Designing a minibinder against a Baekduia soli oxidoreductase

The starting design is a 70-residue minibinder that lays its second strand alongside a strand of its target, an NAD(P)-dependent oxidoreductase from Baekduia soli, while its two helices rest on neighbouring surfaces.

Target sequence: MGAEAFCHAYVQCFGLDVRIVRPSAVYGLGMNFPIYVRPMVEAAVAGQPVAFASGGPVARDYTHVKDLAGITMALLDGPADADRTFFGATGRDLVSASRVAELVRELVPGADITIADVVGPADRFESGGFRGRLSIDNAREQLGWAPRFGDIRDGLAEYVDSLRAYRAAQA

Starting binder: SRVERREVSVAEAEDLIANSGKRVVIIPLDEDTGIAVPADPDADAVLVFLRPPGSDSDDDIDAILDSFPN

Structure prediction before any mutation:
Amino acid sequence: MGAEAFCHAYVQCFGLDVRIVRPSAVYGLGMNFPIYVRPMVEAAVAGQPVAFASGGPVARDYTHVKDLAGITMALLDGPADADRTFFGATGRDLVSASRVAELVRELVPGADITIADVVGPADRFESGGFRGRLSIDNAREQLGWAPRFGDIRDGLAEYVDSLRAYRAAQA
Amino acid sequence: SRVERREVSVAEAEDLIANSGKRVVIIPLDEDTGIAVPADPDADAVLVFLRPPGSDSDDDIDAILDSFPN
Repeated sequence: MGAEAFCHAYVQCFGLDVRIVRPSAVYGLGMNFPIYVRPMVEAAVAGQPVAFASGGPVARDYTHVKDLAGITMALLDGPADADRTFFGATGRDLVSASRVAELVRELVPGADITIADVVGPADRFESGGFRGRLSIDNAREQLGWAPRFGDIRDGLAEYVDSLRAYRAAQA
Repeated sequence: SRVERREVSVAEAEDLIANSGKRVVIIPLDEDTGIAVPADPDADAVLVFLRPPGSDSDDDIDAILDSFPN
């Protein structure tokens, strides 16, 4: 039984105060989502090349981990009559992996990132390349919440900075 | 801290949801179960992470918890 069905059954059967925050493609220091943002940022900060044989057009709602924590806090504090399910997402247009590569190159000059502008067989199921925009309208309207890093450039900049600080502390 | 972490079984999570008397917020990190539940007696709410069975990595959970304000 999937998590959504499990939680829905509890709310329907017992009337309990149960809410769900569904994460999108979450990135940031310590997050292990393996696709595009993490390997690009880690390689760039390490001064290492990284190359992807496919996936340039594949687009996702990439959401900063601080925004996932933020909507979670907003929901913990939210009104009793709020919706039961929210997306931990930016709610903005999806961002292609090619666009992520461009932004990381701007943020880390000299970053050696290559990604082919084709969708390969491995890309089909993970995103399909055709995922729709995720709505956060209920979070805005009911929780008064909006992402701090809705512009992915700002979120990637924070991730680069936090990863650099982490690595410097480990040295 | 408003949120503390503990690891629980599926049965413990079901019991907490049914019997805590607190708001429960569930964050599915995967479709399966695998739960870290804050157990601070002073907390106003319970935060439940769902992850695949057999996963031994808490890195995502730790990163999320580290991103909360105090």

Binder Val24 and Ile26 form backbone hydrogen bonds along target Asp17, Arg19 and Val21. The binder's first helix meets target Phe6 and Tyr10, and its second covers target Met31, Val65 and Leu68. All structures and outcomes here are computed, and none is measured. Mutations always refer to the binder, and each round is compared with the running best.

1. What follows from E31D and A63S together? Prediction: The pair is predicted to impair binding. Binder Ala63 lies against target Gly30 and Met31, while binder Glu31 only grazes the target. A polar serine may suit the methionine less well, but the variant cannot be placed reliably, and neither mutation is tested alone.

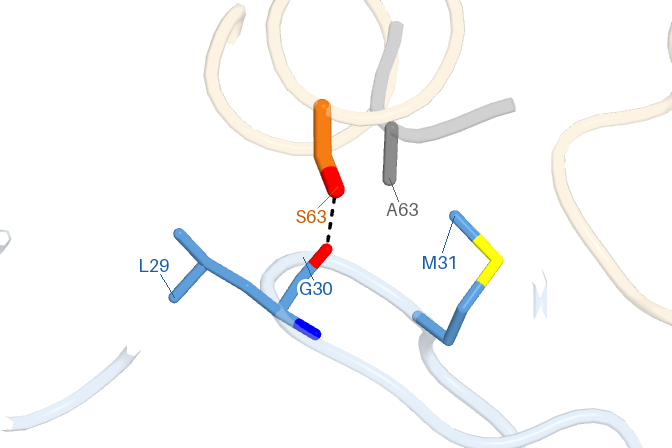
A63S beside target Leu29, Gly30 and Met31, with the old side chain gray, the new one orange and target residues blue. Each close-up shows one of several predicted models, with close polar atoms joined by dashes; only those that persist from model to model count as bonds in the text.

2. How does V25D fare in the pairing strand? Prediction: Predicted affinity decreases sharply. Binder Val25 nestles against target Leu75 and Leu76. The variant has no dependable pose, plausibly because aspartate would have to shed water and bury a charge against these leucines.

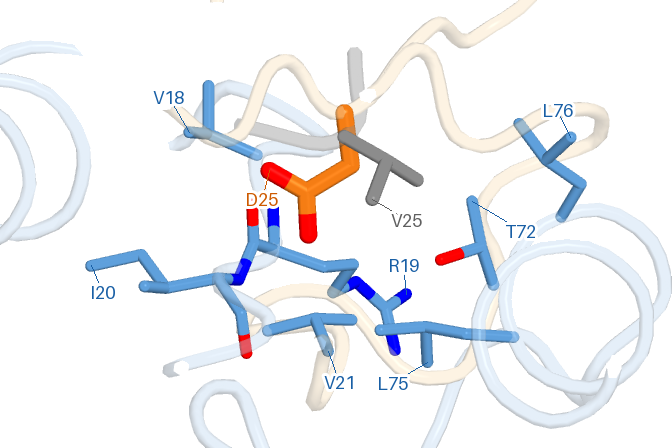
V25D laid onto the earlier pose, near target Val21, Leu75 and Leu76.

3. What does E14L do in the first helix? Prediction: It is predicted to improve binding and is carried forward. Both glutamate and leucine contact target Phe6 and Tyr10, so the likely difference is chemical: leucine covers the aromatic rings without bringing a charge along.

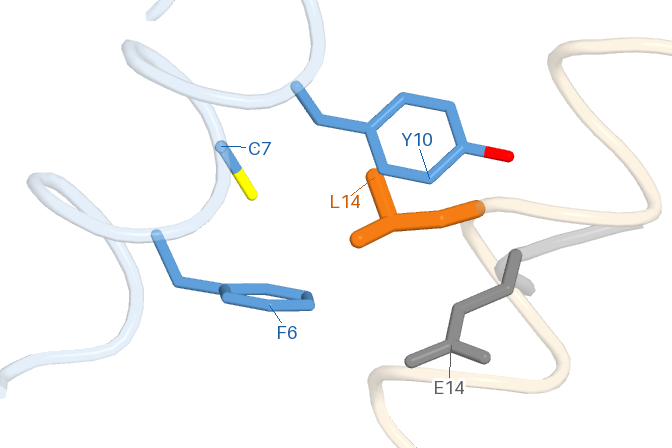
E14L beside target Phe6, Cys7 and Tyr10.

4. What happens with R23I, V25L, D32W and L47Y? Prediction: A large predicted loss follows, with no trustworthy placement of the binder. Binder Arg23 forms a salt bridge with target Asp17 and hydrogen bonds to the backbone around target Leu75. An isoleucine side chain can do neither. The larger residues at binder positions 25 and 47 might also crowd target Leu76.

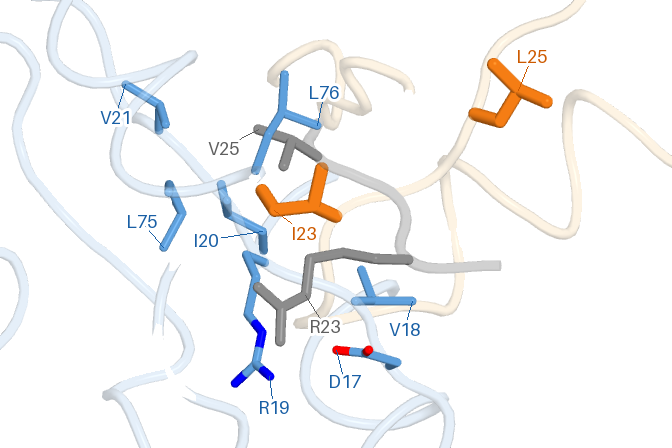
R23I and V25L laid onto the earlier pose, near target Asp17, Arg19, Leu75 and Leu76.

5. Where do P28V, D30S, D32E and T33G lead? Prediction: Predicted affinity increases, and all four join the running best. Binder Pro28 leans on target Ile20, Arg22 and Pro23. Valine keeps the Arg22 contact and adds a backbone hydrogen bond with target Val21, while binder Gly33 gains one with target Ala3. Proline lacks a backbone NH, so replacing it may extend the strand pairing, though the credit belongs to the group.

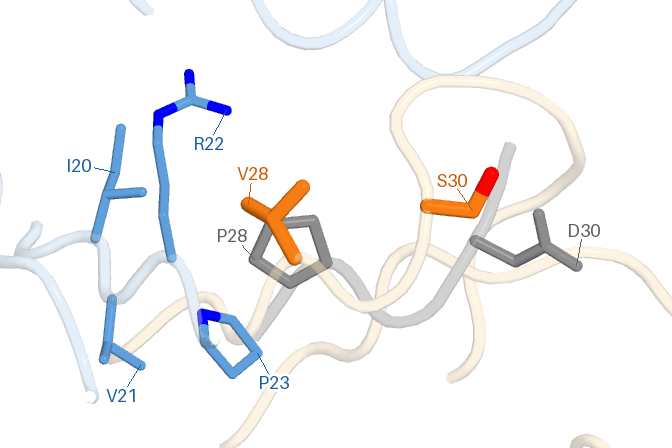
P28V and D30S beside target Ile20, Val21, Arg22 and Pro23.

6. How do I17K, K22R, E32Y and I64T affect the design? Prediction: They are predicted to be very damaging. Binder Ile17 touches target Leu16, and binder Ile64 sits against target Met31 and Leu68. Making these contacts more polar may be costly, but the new pose is too uncertain to interpret.

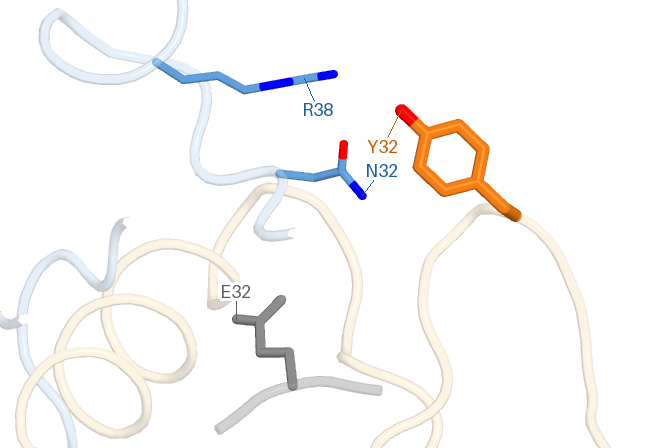
E32Y laid onto the earlier pose, near target Asn32 and Arg38.

7. What about L29M, L47V, D59N and I64M? Prediction: The set is predicted to impair binding severely. Binder Met29 presses more closely on target Pro23, binder Val47 adds target Thr72, and binder Met64 adds target Val65. Elsewhere, contacts with target Met1, Phe6 and Ile20 are lost, so the local additions may come at the expense of the wider fit.

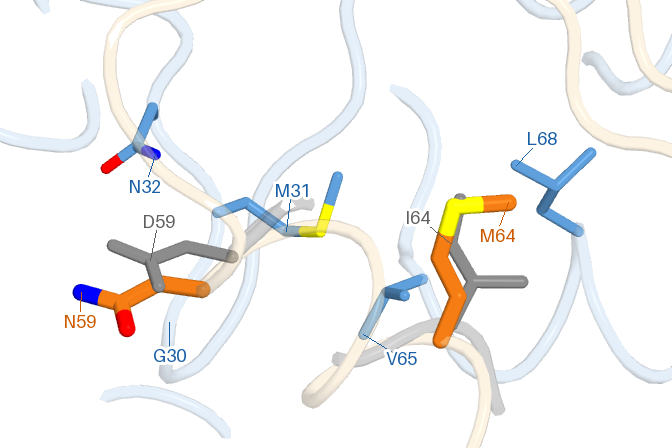
I64M and D59N near target Met31, Asn32, Val65 and Leu68.

8. What comes of E7Q, V28P, G33V and G54D? Prediction: The result is a predicted loss. Binder positions 7 and 54 make no lasting target contact, while 28 and 33 give up their backbone hydrogen bonds with target Val21 and Ala3. This supports the reading of round 5 without separating the two bonds.

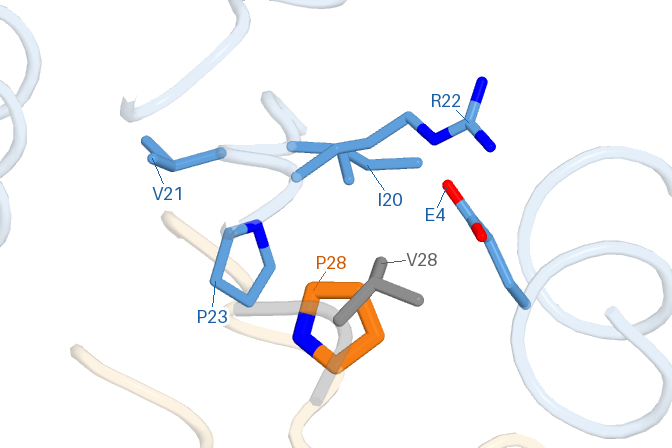
V28P beside target Ile20, Val21, Arg22 and Pro23.

9. What is the effect of I17S alone? Prediction: It is predicted to be tolerated, with binding about unchanged, and is not carried forward. Isoleucine rests on target Leu16, whereas serine only brushes it and target Asp17. That hydrophobic contact apparently contributes little.

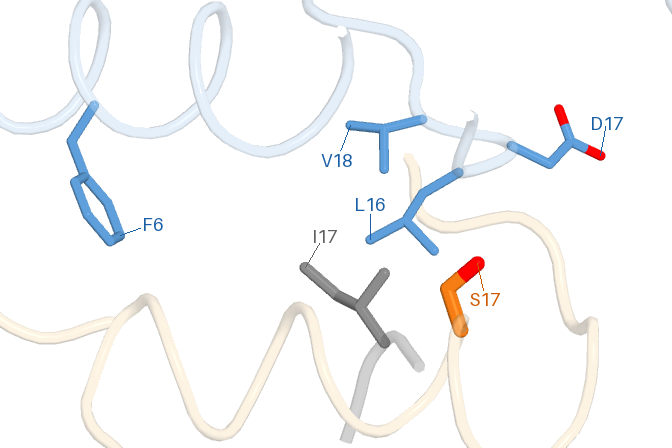
I17S near target Phe6, Leu16, Asp17 and Val18.

10. How do S30I, D60N, A63W and I64W turn out? Prediction: Predicted affinity decreases steeply, and no reliable pose emerges. In the running best, binder Asp60, Ala63 and Ile64 gather around target Met31. Two tryptophans may be more than that space can hold.

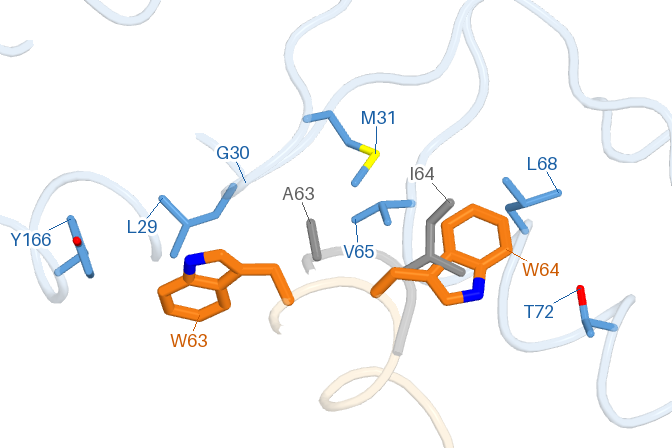
I64W and A63W near target Gly30, Met31, Val65 and Leu68.

11. What does D56T do in the second helix? Prediction: A predicted loss is probable, though not certain. Binder Asp56 touches target Asn32 and hydrogen-bonds to it through its own backbone. Threonine keeps neither contact, perhaps because its branched side chain alters the local helix geometry.

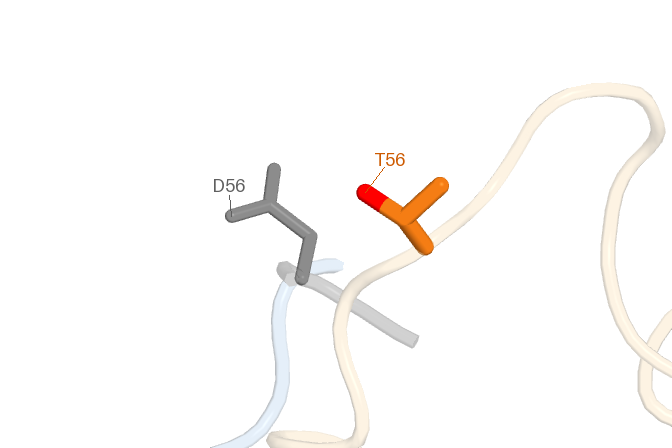
D56T, with the old binder laid onto the new pose and no target residue near enough to draw.

12. What follows from R2K and A45N? Prediction: The pair is predicted to be advantageous and enters the running best. Binder position 2 has no persistent target contact just before or after the change, and position 45 loses a faint touch on target Leu76. The contacts do not explain this gain.

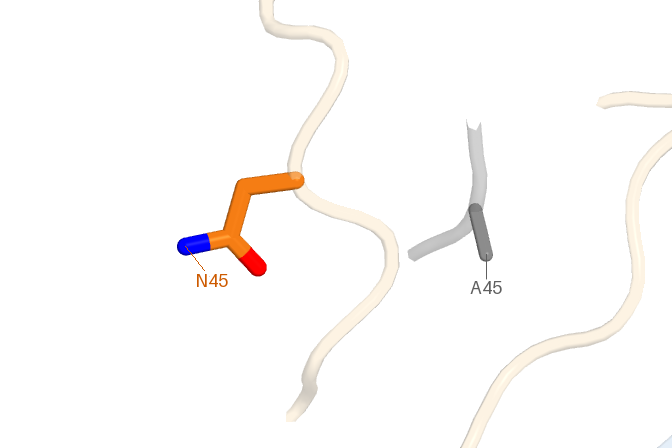
A45N, with the old binder laid onto the new pose and no target residue within drawing range.

13. How do V24F and D56H fare? Prediction: They are predicted to impair binding. Binder Phe24 preserves valine's backbone bonds with target Asp17 and Arg19, but binder His56 lets go of target Asn32. The echo of round 11 points toward position 56, although phenylalanine could also contribute.

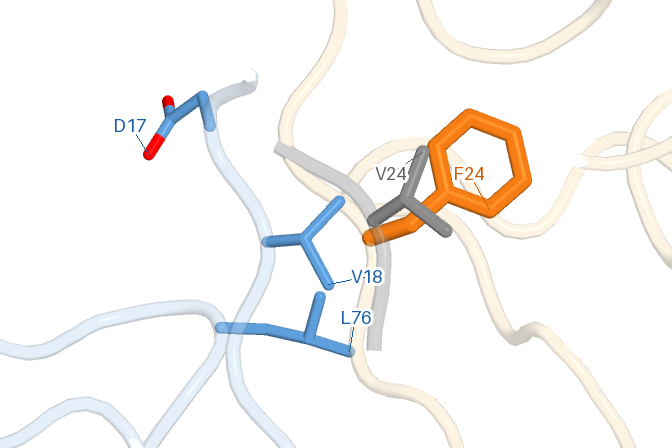
V24F near target Asp17, Val18 and Leu76.

14. What happens with L29F, just past the pairing strand? Prediction: This single mutation brings a large predicted loss. Leucine skims target Pro23, and phenylalanine settles against it, while other binder residues lose contacts with target Phe6, Val21 and Asn32. As with methionine in round 7, a closer fit here may disturb the seating elsewhere.

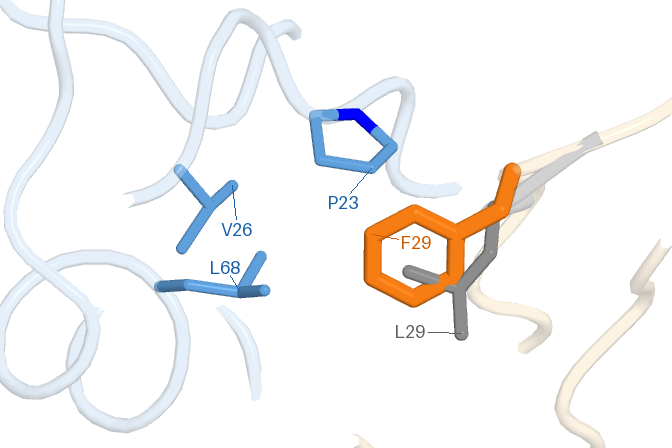
L29F near target Pro23, Val26 and Leu68.

15. Where do A18M, V25I, L50Y and I64L lead? Prediction: Predicted affinity decreases greatly, and the binder shifts. Binder Ile25 additionally reaches target Arg19 and Val21, but position 50 leaves target Ala3 and Phe6, and position 64 leaves target Met31, Val65 and Leu68. The first helix also loses its hold on target Phe6. Shape seems to matter as well as hydrophobicity.

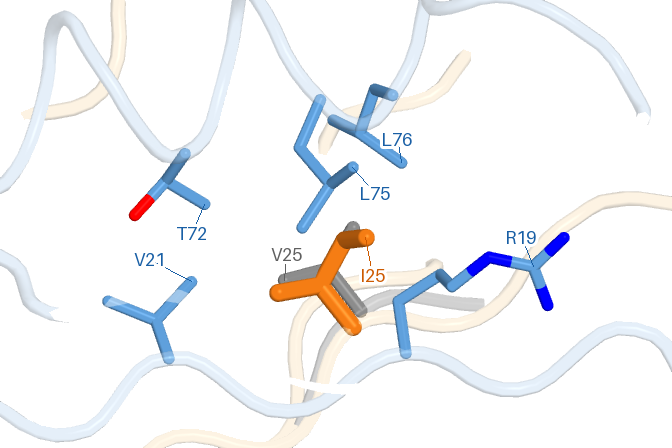
V25I among target Arg19, Val21, Thr72, Leu75 and Leu76.

16. What do L14N, V24S, E31D and D60E bring? Prediction: They are predicted to be highly damaging, and the pose moves. Binder Leu14 covers target Phe6, Tyr10 and Val11, of which asparagine keeps only Tyr10. Binder Ser24 loses the backbone bonds with target Asp17 and Arg19. Both acidic swaps retain their contacts, making L14N and V24S the likelier causes.

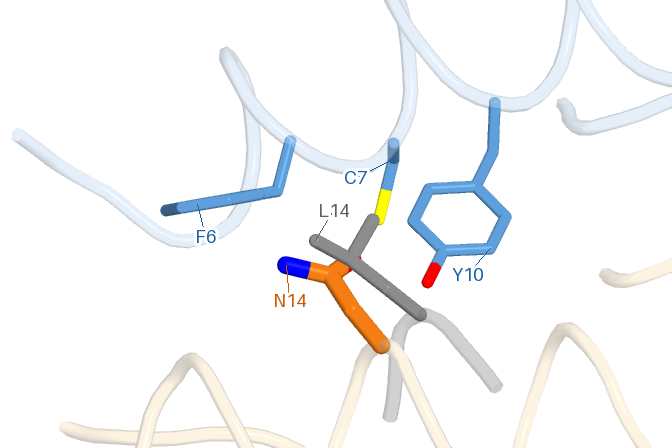
L14N near target Phe6, Cys7 and Tyr10, with the old binder laid onto the new pose.

17. What about E31D, G33A, A39D and S67E? Prediction: The combination is predicted to impair binding strongly. Binder Glu67 gains a salt bridge with target Lys66, while binder position 31 loses its bridge with target Arg22. Aspartate keeps that bridge in round 16, so shortening alone is an incomplete explanation. G33A or A39D might strain the binder's own loops.

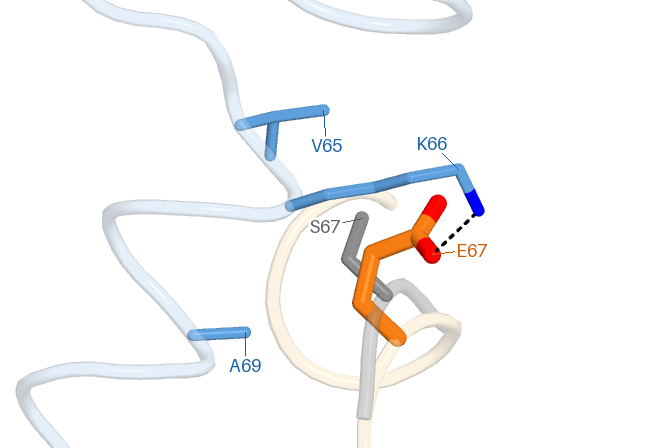
S67E beside target Val65, Lys66 and Ala69.

18. How do V10L, V28W, E31Y and S67L turn out? Prediction: The predicted loss is large. Both new leucines broaden their contacts, but binder Trp28 loses the backbone bond with target Val21, and binder Tyr31 gives up the salt bridge with target Arg22. The extra packing apparently fails to compensate.

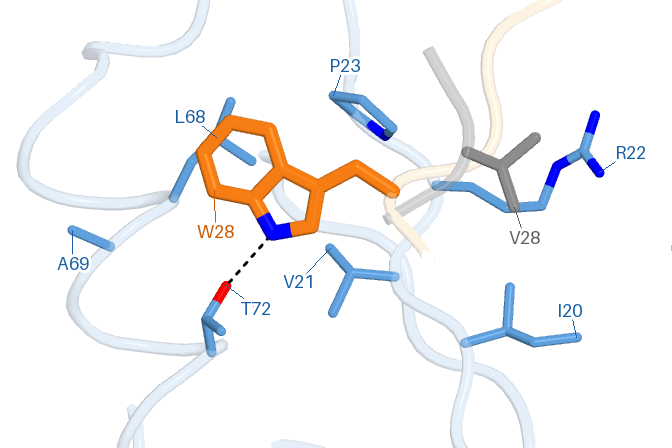
V28W near target Ile20, Val21, Arg22 and Pro23.

The best design overall comes from round 12. It carries R2K, E14L, P28V, D30S, D32E, T33G and A45N, has a confidently modelled interface, and is predicted to bind far better than the start.

Final binder: SKVERREVSVAEALDLIANSGKRVVIIVLSEEGGIAVPADPDADNVLVFLRPPGSDSDDDIDAILDSFPN

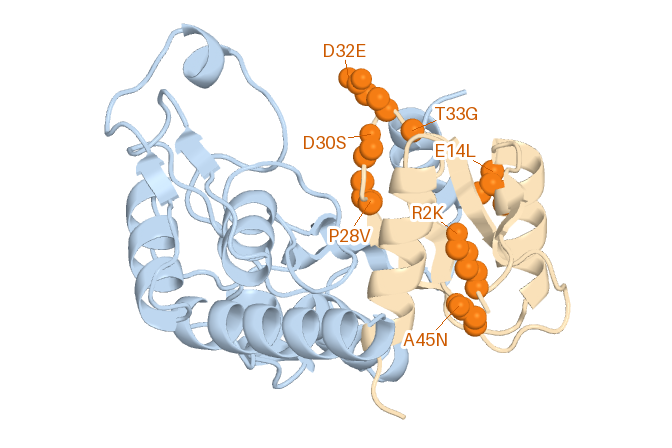
The final complex, with the target pale blue, the binder pale orange and side chains that differ from the start as orange spheres.

The predictions favor a binder whose positions 24, 26 and 28 pair backbone to backbone with target Asp17, Arg19 and Val21, with valine preferred over proline or tryptophan at 28 in the combinations tried. Single mutations give the clearest support for hydrophobic side chains at two binder sites: leucine at 14 against target Phe6 and Tyr10, and valine at 25 against target Leu75 and Leu76.

With less certainty, they favor keeping binder Arg23 and Glu31 opposite target Asp17 and Arg22, binder Leu50 on target Ala3 and Phe6, binder Asp56 by target Asn32, and the binder's small Ala63 and branched Ile64 around target Met31. They argue against aspartate at binder position 25 and phenylalanine at 29, and every combination that replaces Ile64 fares poorly. Above all, they discourage adding local contacts at the cost of the strand pairing or the cover over target Phe6.